# Design review: a nanobody against cytochrome b561

Target, cytochrome b561 from Pseudomonadaceae (possibly one domain of it): MIRFHGQAATHNAGLLIGRLCRHFHHKGSIETMEDGAQVRFDFGQCRMRAVAEHLLLDCQVADEPAGQRMRFVLEDHLLRFARHETLQLEWQAAPLEDDA

Starting nanobody: EVQLVESGGGLVQAGGSLRLSCAASGFTVSTTGMTWYRQAPGKEREWVAAITLSGSTTYADSVKGRFTISRDNSKNTVYLQMNSLKPEDTAVYYCNVPKDPFRPGGDDYWGQGTQVTVSS

Here is the predicted structure of the unmutated complex.
Amino acid sequence: MIRFHGQAATHNAGLLIGRLCRHFHHKGSIETMEDGAQVRFDFGQCRMRAVAEHLLLDCQVADEPAGQRMRFVLEDHLLRFARHETLQLEWQAAPLEDDA
Amino acid sequence: EVQLVESGGGLVQAGGSLRLSCAASGFTVSTTGMTWYRQAPGKEREWVAAITLSGSTTYADSVKGRFTISRDNSKNTVYLQMNSLKPEDTAVYYCNVPKDPFRPGGDDYWGQGTQVTVSS
Repeated sequence: MIRFHGQAATHNAGLLIGRLCRHFHHKGSIETMEDGAQVRFDFGQCRMRAVAEHLLLDCQVADEPAGQRMRFVLEDHLLRFARHETLQLEWQAAPLEDDA
Repeated sequence: EVQLVESGGGLVQAGGSLRLSCAASGFTVSTTGMTWYRQAPGKEREWVAAITLSGSTTYADSVKGRFTISRDNSKNTVYLQMNSLKPEDTAVYYCNVPKDPFRPGGDDYWGQGTQVTVSS
């Protein structure tokens, strides 16, 4: 199990999460929350949150190939949906130890 | 249709370098992620390096610092620069592109592979 985080500075995080949920509705399971949503795909899951002026992504996948697929899916759709602003999506590996 | 063609493999002495190419047709490499895998005799296929559509790269620990993945959008090609090669790097190298990024598995597009042999 591999964890990693993504973030992008944006004042439109809630709007982008909404667009992602609408698009992902038929691709995976969506659970909406007060501050965002969680999506579950066959290859992994991502918790998306709108916090202050940031979009935050917390991803869990089984292995490195699934991690590449998750990053691709999220980048492809976020960059396409954010046509009126420049998103720089930054990825960071999560600590090997989980919060148990 | 979508085709991936690896090239650049060969026989090289330990410590040497090779550059592999994955030429793509039927899609644009800048619109998808691409991944290099390798399979040594008697072993399972393992991932080696990946590049996202934004250009972010990741590497397996066994190749980090020695291999570099890159992309040339004008040639619709992804490269794997392999430096400081070791006999353990001997394998058939494959490039891979998701057919459906939401459906992992055997439906991905794979090249036919290029053999890399590193002699001691």

The site centres on a target helix running through Q68, R69, F72 and E75, flanked by F24, K27 and F41 to F43. The binder meets it mainly with CDR2 and CDR3. Structures and binding changes alike come from computational prediction, with nothing measured in the lab. Numbering is sequential along each chain, not an antibody scheme, and every change is to the binder.

Candidate 1. P104S replaces a CDR3 proline lying against target F43 and R69. With this change, predicted affinity stays about where it was, and the start remains the running best. Serine only grazes the target, but binder R103 gains a backbone hydrogen bond to target R69, which may compensate.

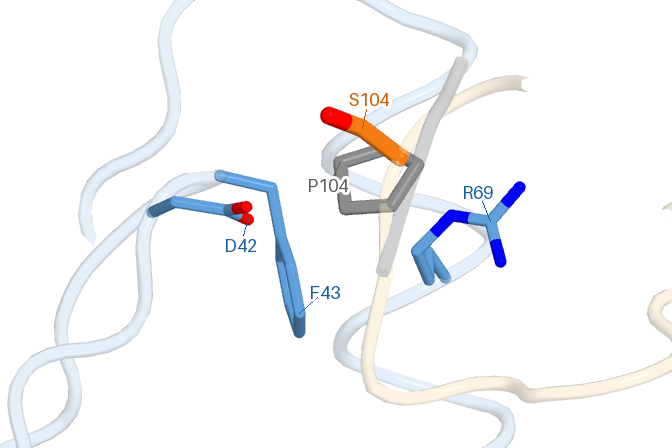
P104S beside target D42, F43 and R69, with the old side chain gray, the new orange and target residues blue. Throughout, dashed lines are the polar contacts of just the one model drawn; only those that persist from model to model count as bonds in the text.

Candidate 2. T58Q+P98H+P104S alters a threonine skimming target Q68 and R71 and two prolines resting on target R69. When these enter the running best, predicted binding declines. No reliable pose emerges, but since P104S alone is neutral, the other changes or the combination probably account for the loss.

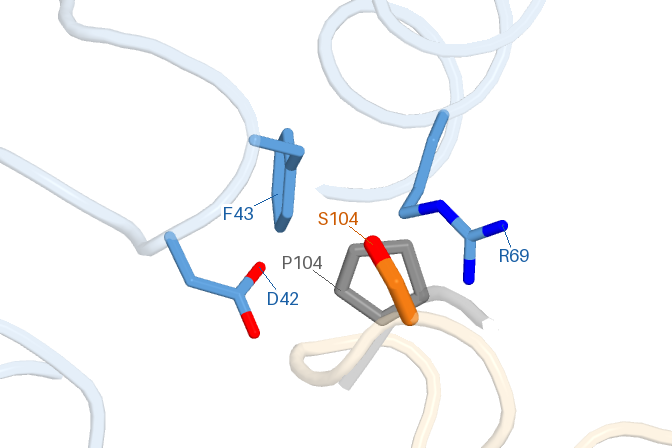
P104S with target D42, F43 and R69.

Candidate 3. G33D+L53I+S56P changes a leucine packed against target F72, E75 and D76, plus two residues in marginal contact. Predicted affinity is diminished versus the running best. The binder cannot be placed with confidence, so the cause stays open.

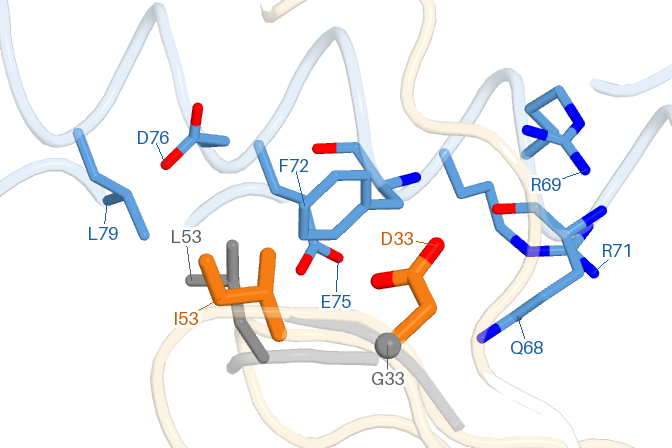
L53I and G33D overlaid on the earlier pose, near target Q68, F72, E75 and D76.

Candidate 4. D108R reverses the charge of a CDR3 residue salt-bridged to target R69. Swapping it in is expected to leave a weaker binder. The pose is uncertain, though repulsion between the two arginines is a plausible cause.

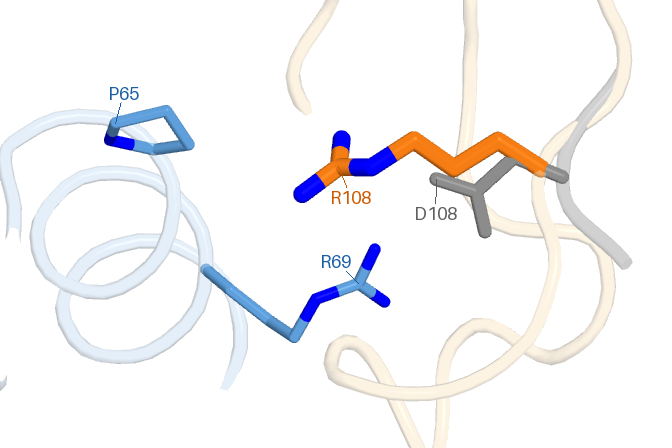
D108R overlaid on the earlier pose, with target P65 and R69.

Candidate 5. L53P+S54G+P104S replaces the leucine on target F72, E75 and D76, a serine hydrogen-bonded to target E75, and the proline on target F43 and R69. With these changes, predicted affinity rises sharply, making this the running best. Binder P53 packs against target F72 and D76, G54 keeps the backbone bond to target E75, and S104 hydrogen-bonds to target D42. Binder S56 and T58 gain bonds to target E75 and Q68 respectively, while a few other contacts lapse. A rigid proline beside a flexible glycine may seat the CDR2 turn better, though neither change is isolated.

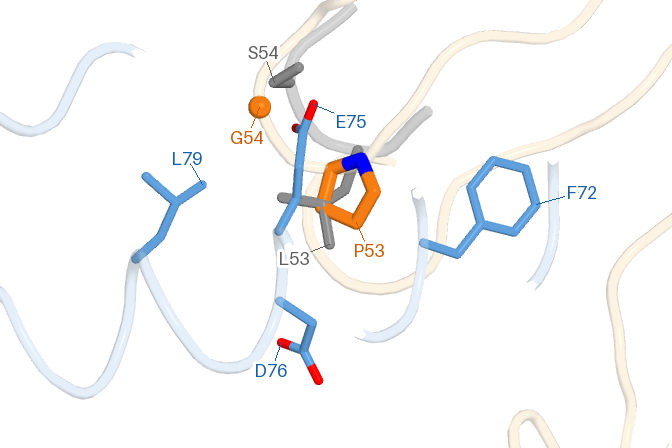
L53P and S54G with target F72, E75, D76 and L79.

Candidate 6. P98H replaces a CDR3 proline touching target R69 and F72. When it is introduced, modelled binding improves, and the change is carried forward. Histidine meets the same two residues, while binder D108 loses its salt bridge, which is evidently dispensable here. The aromatic ring may fit better against arginine and phenylalanine, but the contacts alone do not explain the gain.

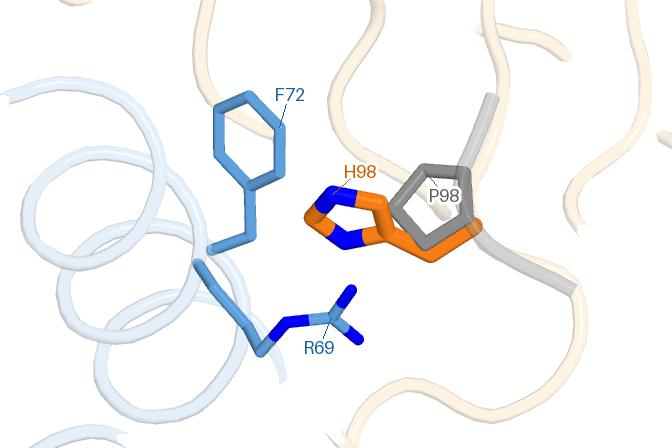
P98H with target R69 and F72.

Candidate 7. T52S+G54S+T58D alters three hydrogen-bonding CDR2 residues, the first two engaging target E75 and the third target Q68. Predicted affinity is greatly diminished, and there is no dependable pose. Losing the methyl of binder T52 could loosen its packing on target R71 and F72, and aspartate adds negative charge near target glutamates.

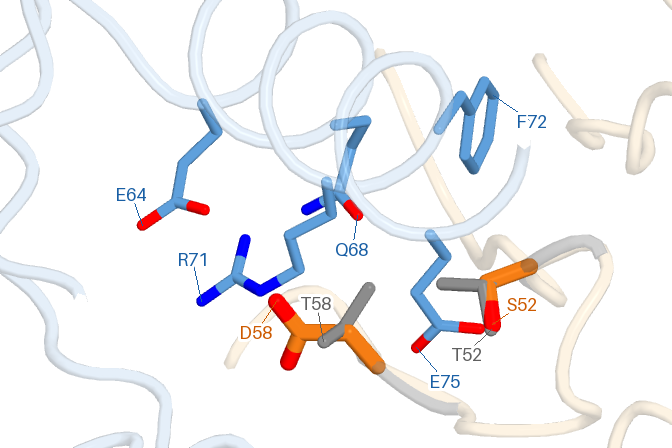
T52S and T58D overlaid on the earlier pose, with target E64, Q68, R71, F72 and E75.

Candidate 8. A50T+G54I+S56P replaces an alanine against target Q68 and F72 and two residues bonded to target E75. Swapping these in is predicted to leave a much weaker binder. Its placement is unresolved. Branched side chains may crowd CDR2, and proline cannot donate serine's hydrogen bond.

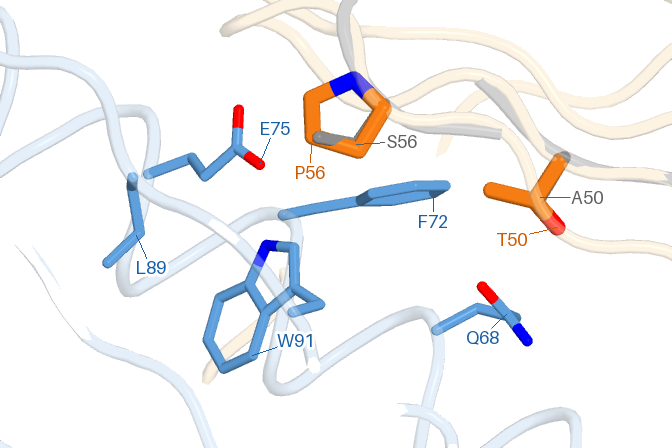
A50T and S56P overlaid on the earlier pose, near target Q68, F72 and E75.

Candidate 9. M34G+S56T+F102R changes a methionine grazing target F72, the serine bonded to target E75, and a phenylalanine nestled among target F24, K27, F41, V73 and H77. With these changes, computed affinity falls steeply. No convincing pose results. Arginine probably suits that largely hydrophobic pocket poorly, and glycine at 34 may weaken the nanobody's core.

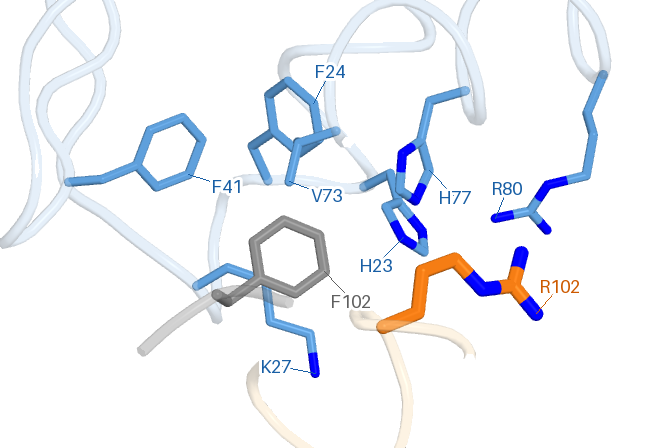
F102R overlaid on the earlier pose, among target F24, K27, F41, V73 and H77.

Candidate 10. G33V+I51R+T58A alters two residues in light contact with target F72 and the threonine bonded to target Q68. When they are introduced, predicted binding declines sharply. Without a trustworthy pose, crowding at 33, a partly buried charge at 51 and the lost hydroxyl at 58 remain possibilities only.

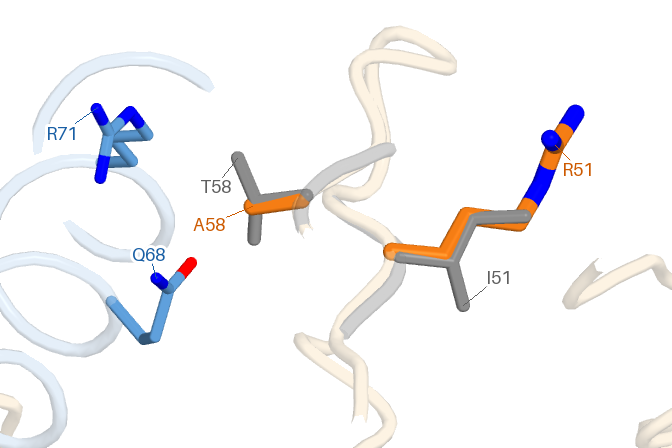
T58A and I51R overlaid on the earlier pose, with target Q68 and R71.

Candidate 11. T35V exchanges a hydroxyl for a methyl on a CDR1 residue that just reaches target F72. Predicted affinity is far below that of the running best. Valine packs against target Q68, while binder T52 and T58 lose their hydrogen bonds to target E75 and Q68. Binder T35 may therefore support the neighbouring polar contacts despite touching little itself.

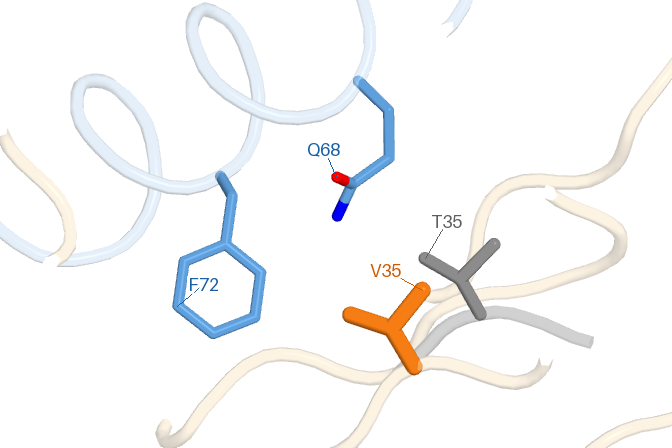
T35V with target Q68 and F72.

Candidate 12. T52L+S56N+G105E replaces two hydrogen-bond partners of target E75 and a glycine brushing target R69. Swapping these in is expected to weaken binding greatly. Leucine keeps the packing without the bond, asparagine bonds to target E75 and the L89 backbone, and glutamate finds no stable partner. Binder A50 and P53 lose packing, suggesting that bulkier side chains displace CDR2.

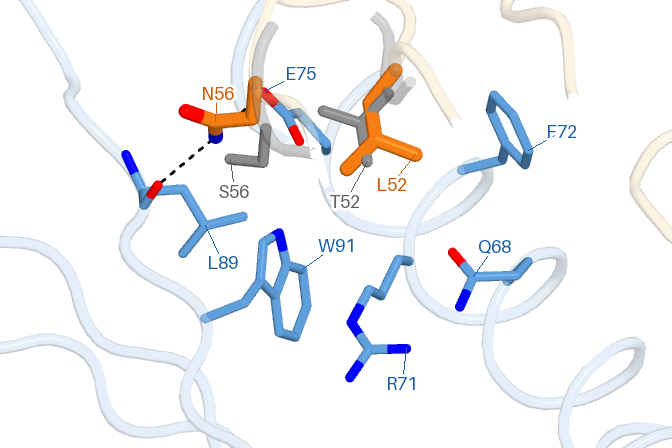
T52L and S56N near target R71, F72, E75 and L89.

Candidate 13. T58I+H98P+S104L changes the hydrogen-bond partners of target Q68 and D42 and the histidine on target R69 and F72. With these changes, predicted affinity falls. Isoleucine lies against target Q68 and R71, leucine against target F43, and binder R103 and D108 regain salt bridges. Undoing the favourable P98H likely contributes, as may losing serine's bonds to target D42.

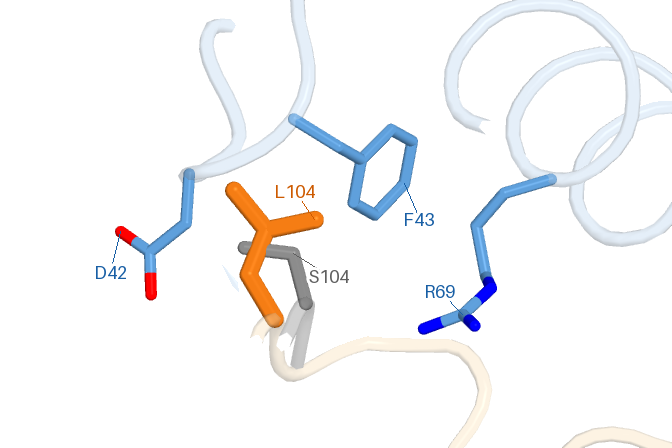
S104L with target D42, F43 and R69.

Candidate 14. T35V+P101L+F102L alters the threonine near target F72, a proline whose backbone bonds to target R69, and the pocket phenylalanine. When they enter the running best, modelled binding declines steeply, with no credible pose. T35V alone is already very costly, so the leucines cannot be judged separately.

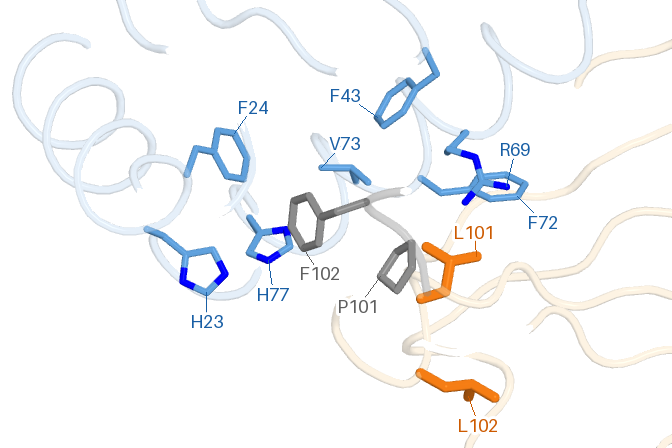
F102L and P101L overlaid on the earlier pose, near target F24, R69, V73 and H77.

Candidate 15. T31I+T32K+T58Q replaces three threonines: the first grazes target D76, the second has no steady contact, and the third bonds to target Q68. Predicted affinity is improved, and this becomes the running best. Binder I31 and K32 touch the target only lightly, while Q58 packs along target Q68 and R71. Glutamine's reach may help, but it is not isolated and also appears in the weaker candidate 2, so any benefit may depend on context.

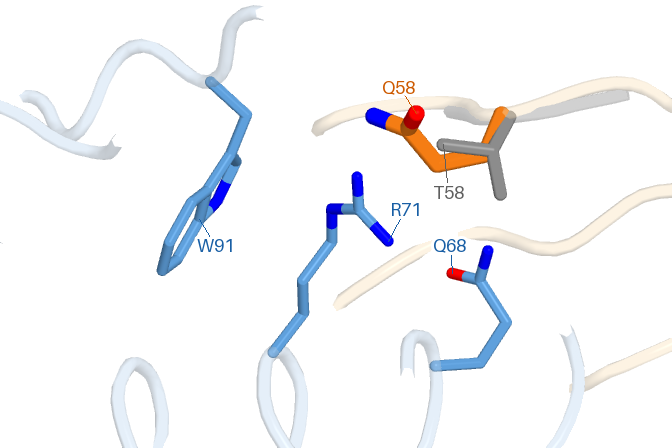
T58Q with target Q68, R71 and W91.

Candidate 16. G54S+Q58N+H98P changes the glycine bonded to target E75, the glutamine on target Q68 and R71, and the histidine on target R69 and F72. Swapping these in is predicted to leave a far weaker binder. Serine adds a bond to target E75, but binder S56 loses its own, and the shorter asparagine scarcely reaches its partners. A shifted CDR2 and the loss of histidine may both contribute.

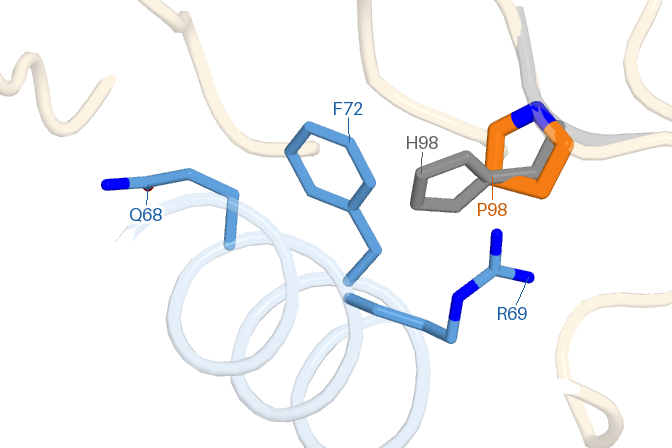
H98P with target Q68, R69 and F72.

Candidate 17. G54T+D100S+F102M replaces two residues with backbone bonds to target E75 and R69, plus the pocket phenylalanine. With these changes, predicted affinity drops sharply. The pose is unreliable, but threonine may strain the CDR2 turn, and methionine may fill the pocket less well than a ring.

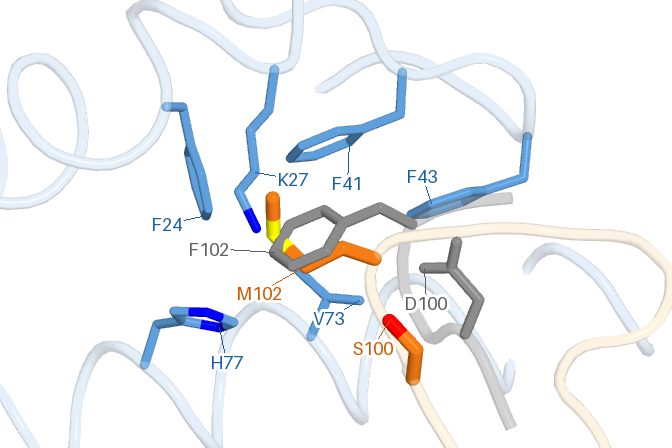
F102M and D100S overlaid on the earlier pose, near target F24, F41, F43, V73 and H77.

The best design overall is candidate 15, which carries T31I+T32K+L53P+S54G+T58Q+P98H+P104S and is predicted to bind far better than the start.

Final sequence: EVQLVESGGGLVQAGGSLRLSCAASGFTVSIKGMTWYRQAPGKEREWVAAITPGGSTQYADSVKGRFTISRDNSKNTVYLQMNSLKPEDTAVYYCNVHKDPFRSGGDDYWGQGTQVTVSS

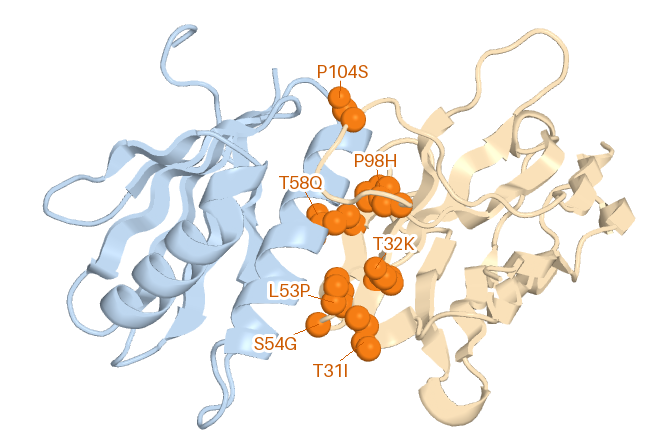
The final complex, with the target pale blue, the binder pale orange and side chains that differ from the start as orange spheres.

Against this target, the predictions favour a compact CDR2 on the helix. That means small A50 against target Q68 and F72, a P53–G54 turn, and hydroxyls at binder 52 and 56 for target E75. Glutamine at binder 58 fits along target Q68 and R71. In CDR3, they favour aromatic F102 in the hydrophobic pocket, H98 against target R69 and F72, backbone bonds from binder 100 and 103 to target R69, and S104 beside target D42.

Single changes support choosing H98 and avoiding T35V and D108R. The other cautions rest on combined changes and are less certain: avoid added bulk at binder 50, 52 and 54, proline at 56, and replacing F102. An extra hydrogen bond or salt bridge does not by itself signal better predicted binding, especially when neighbouring contacts loosen.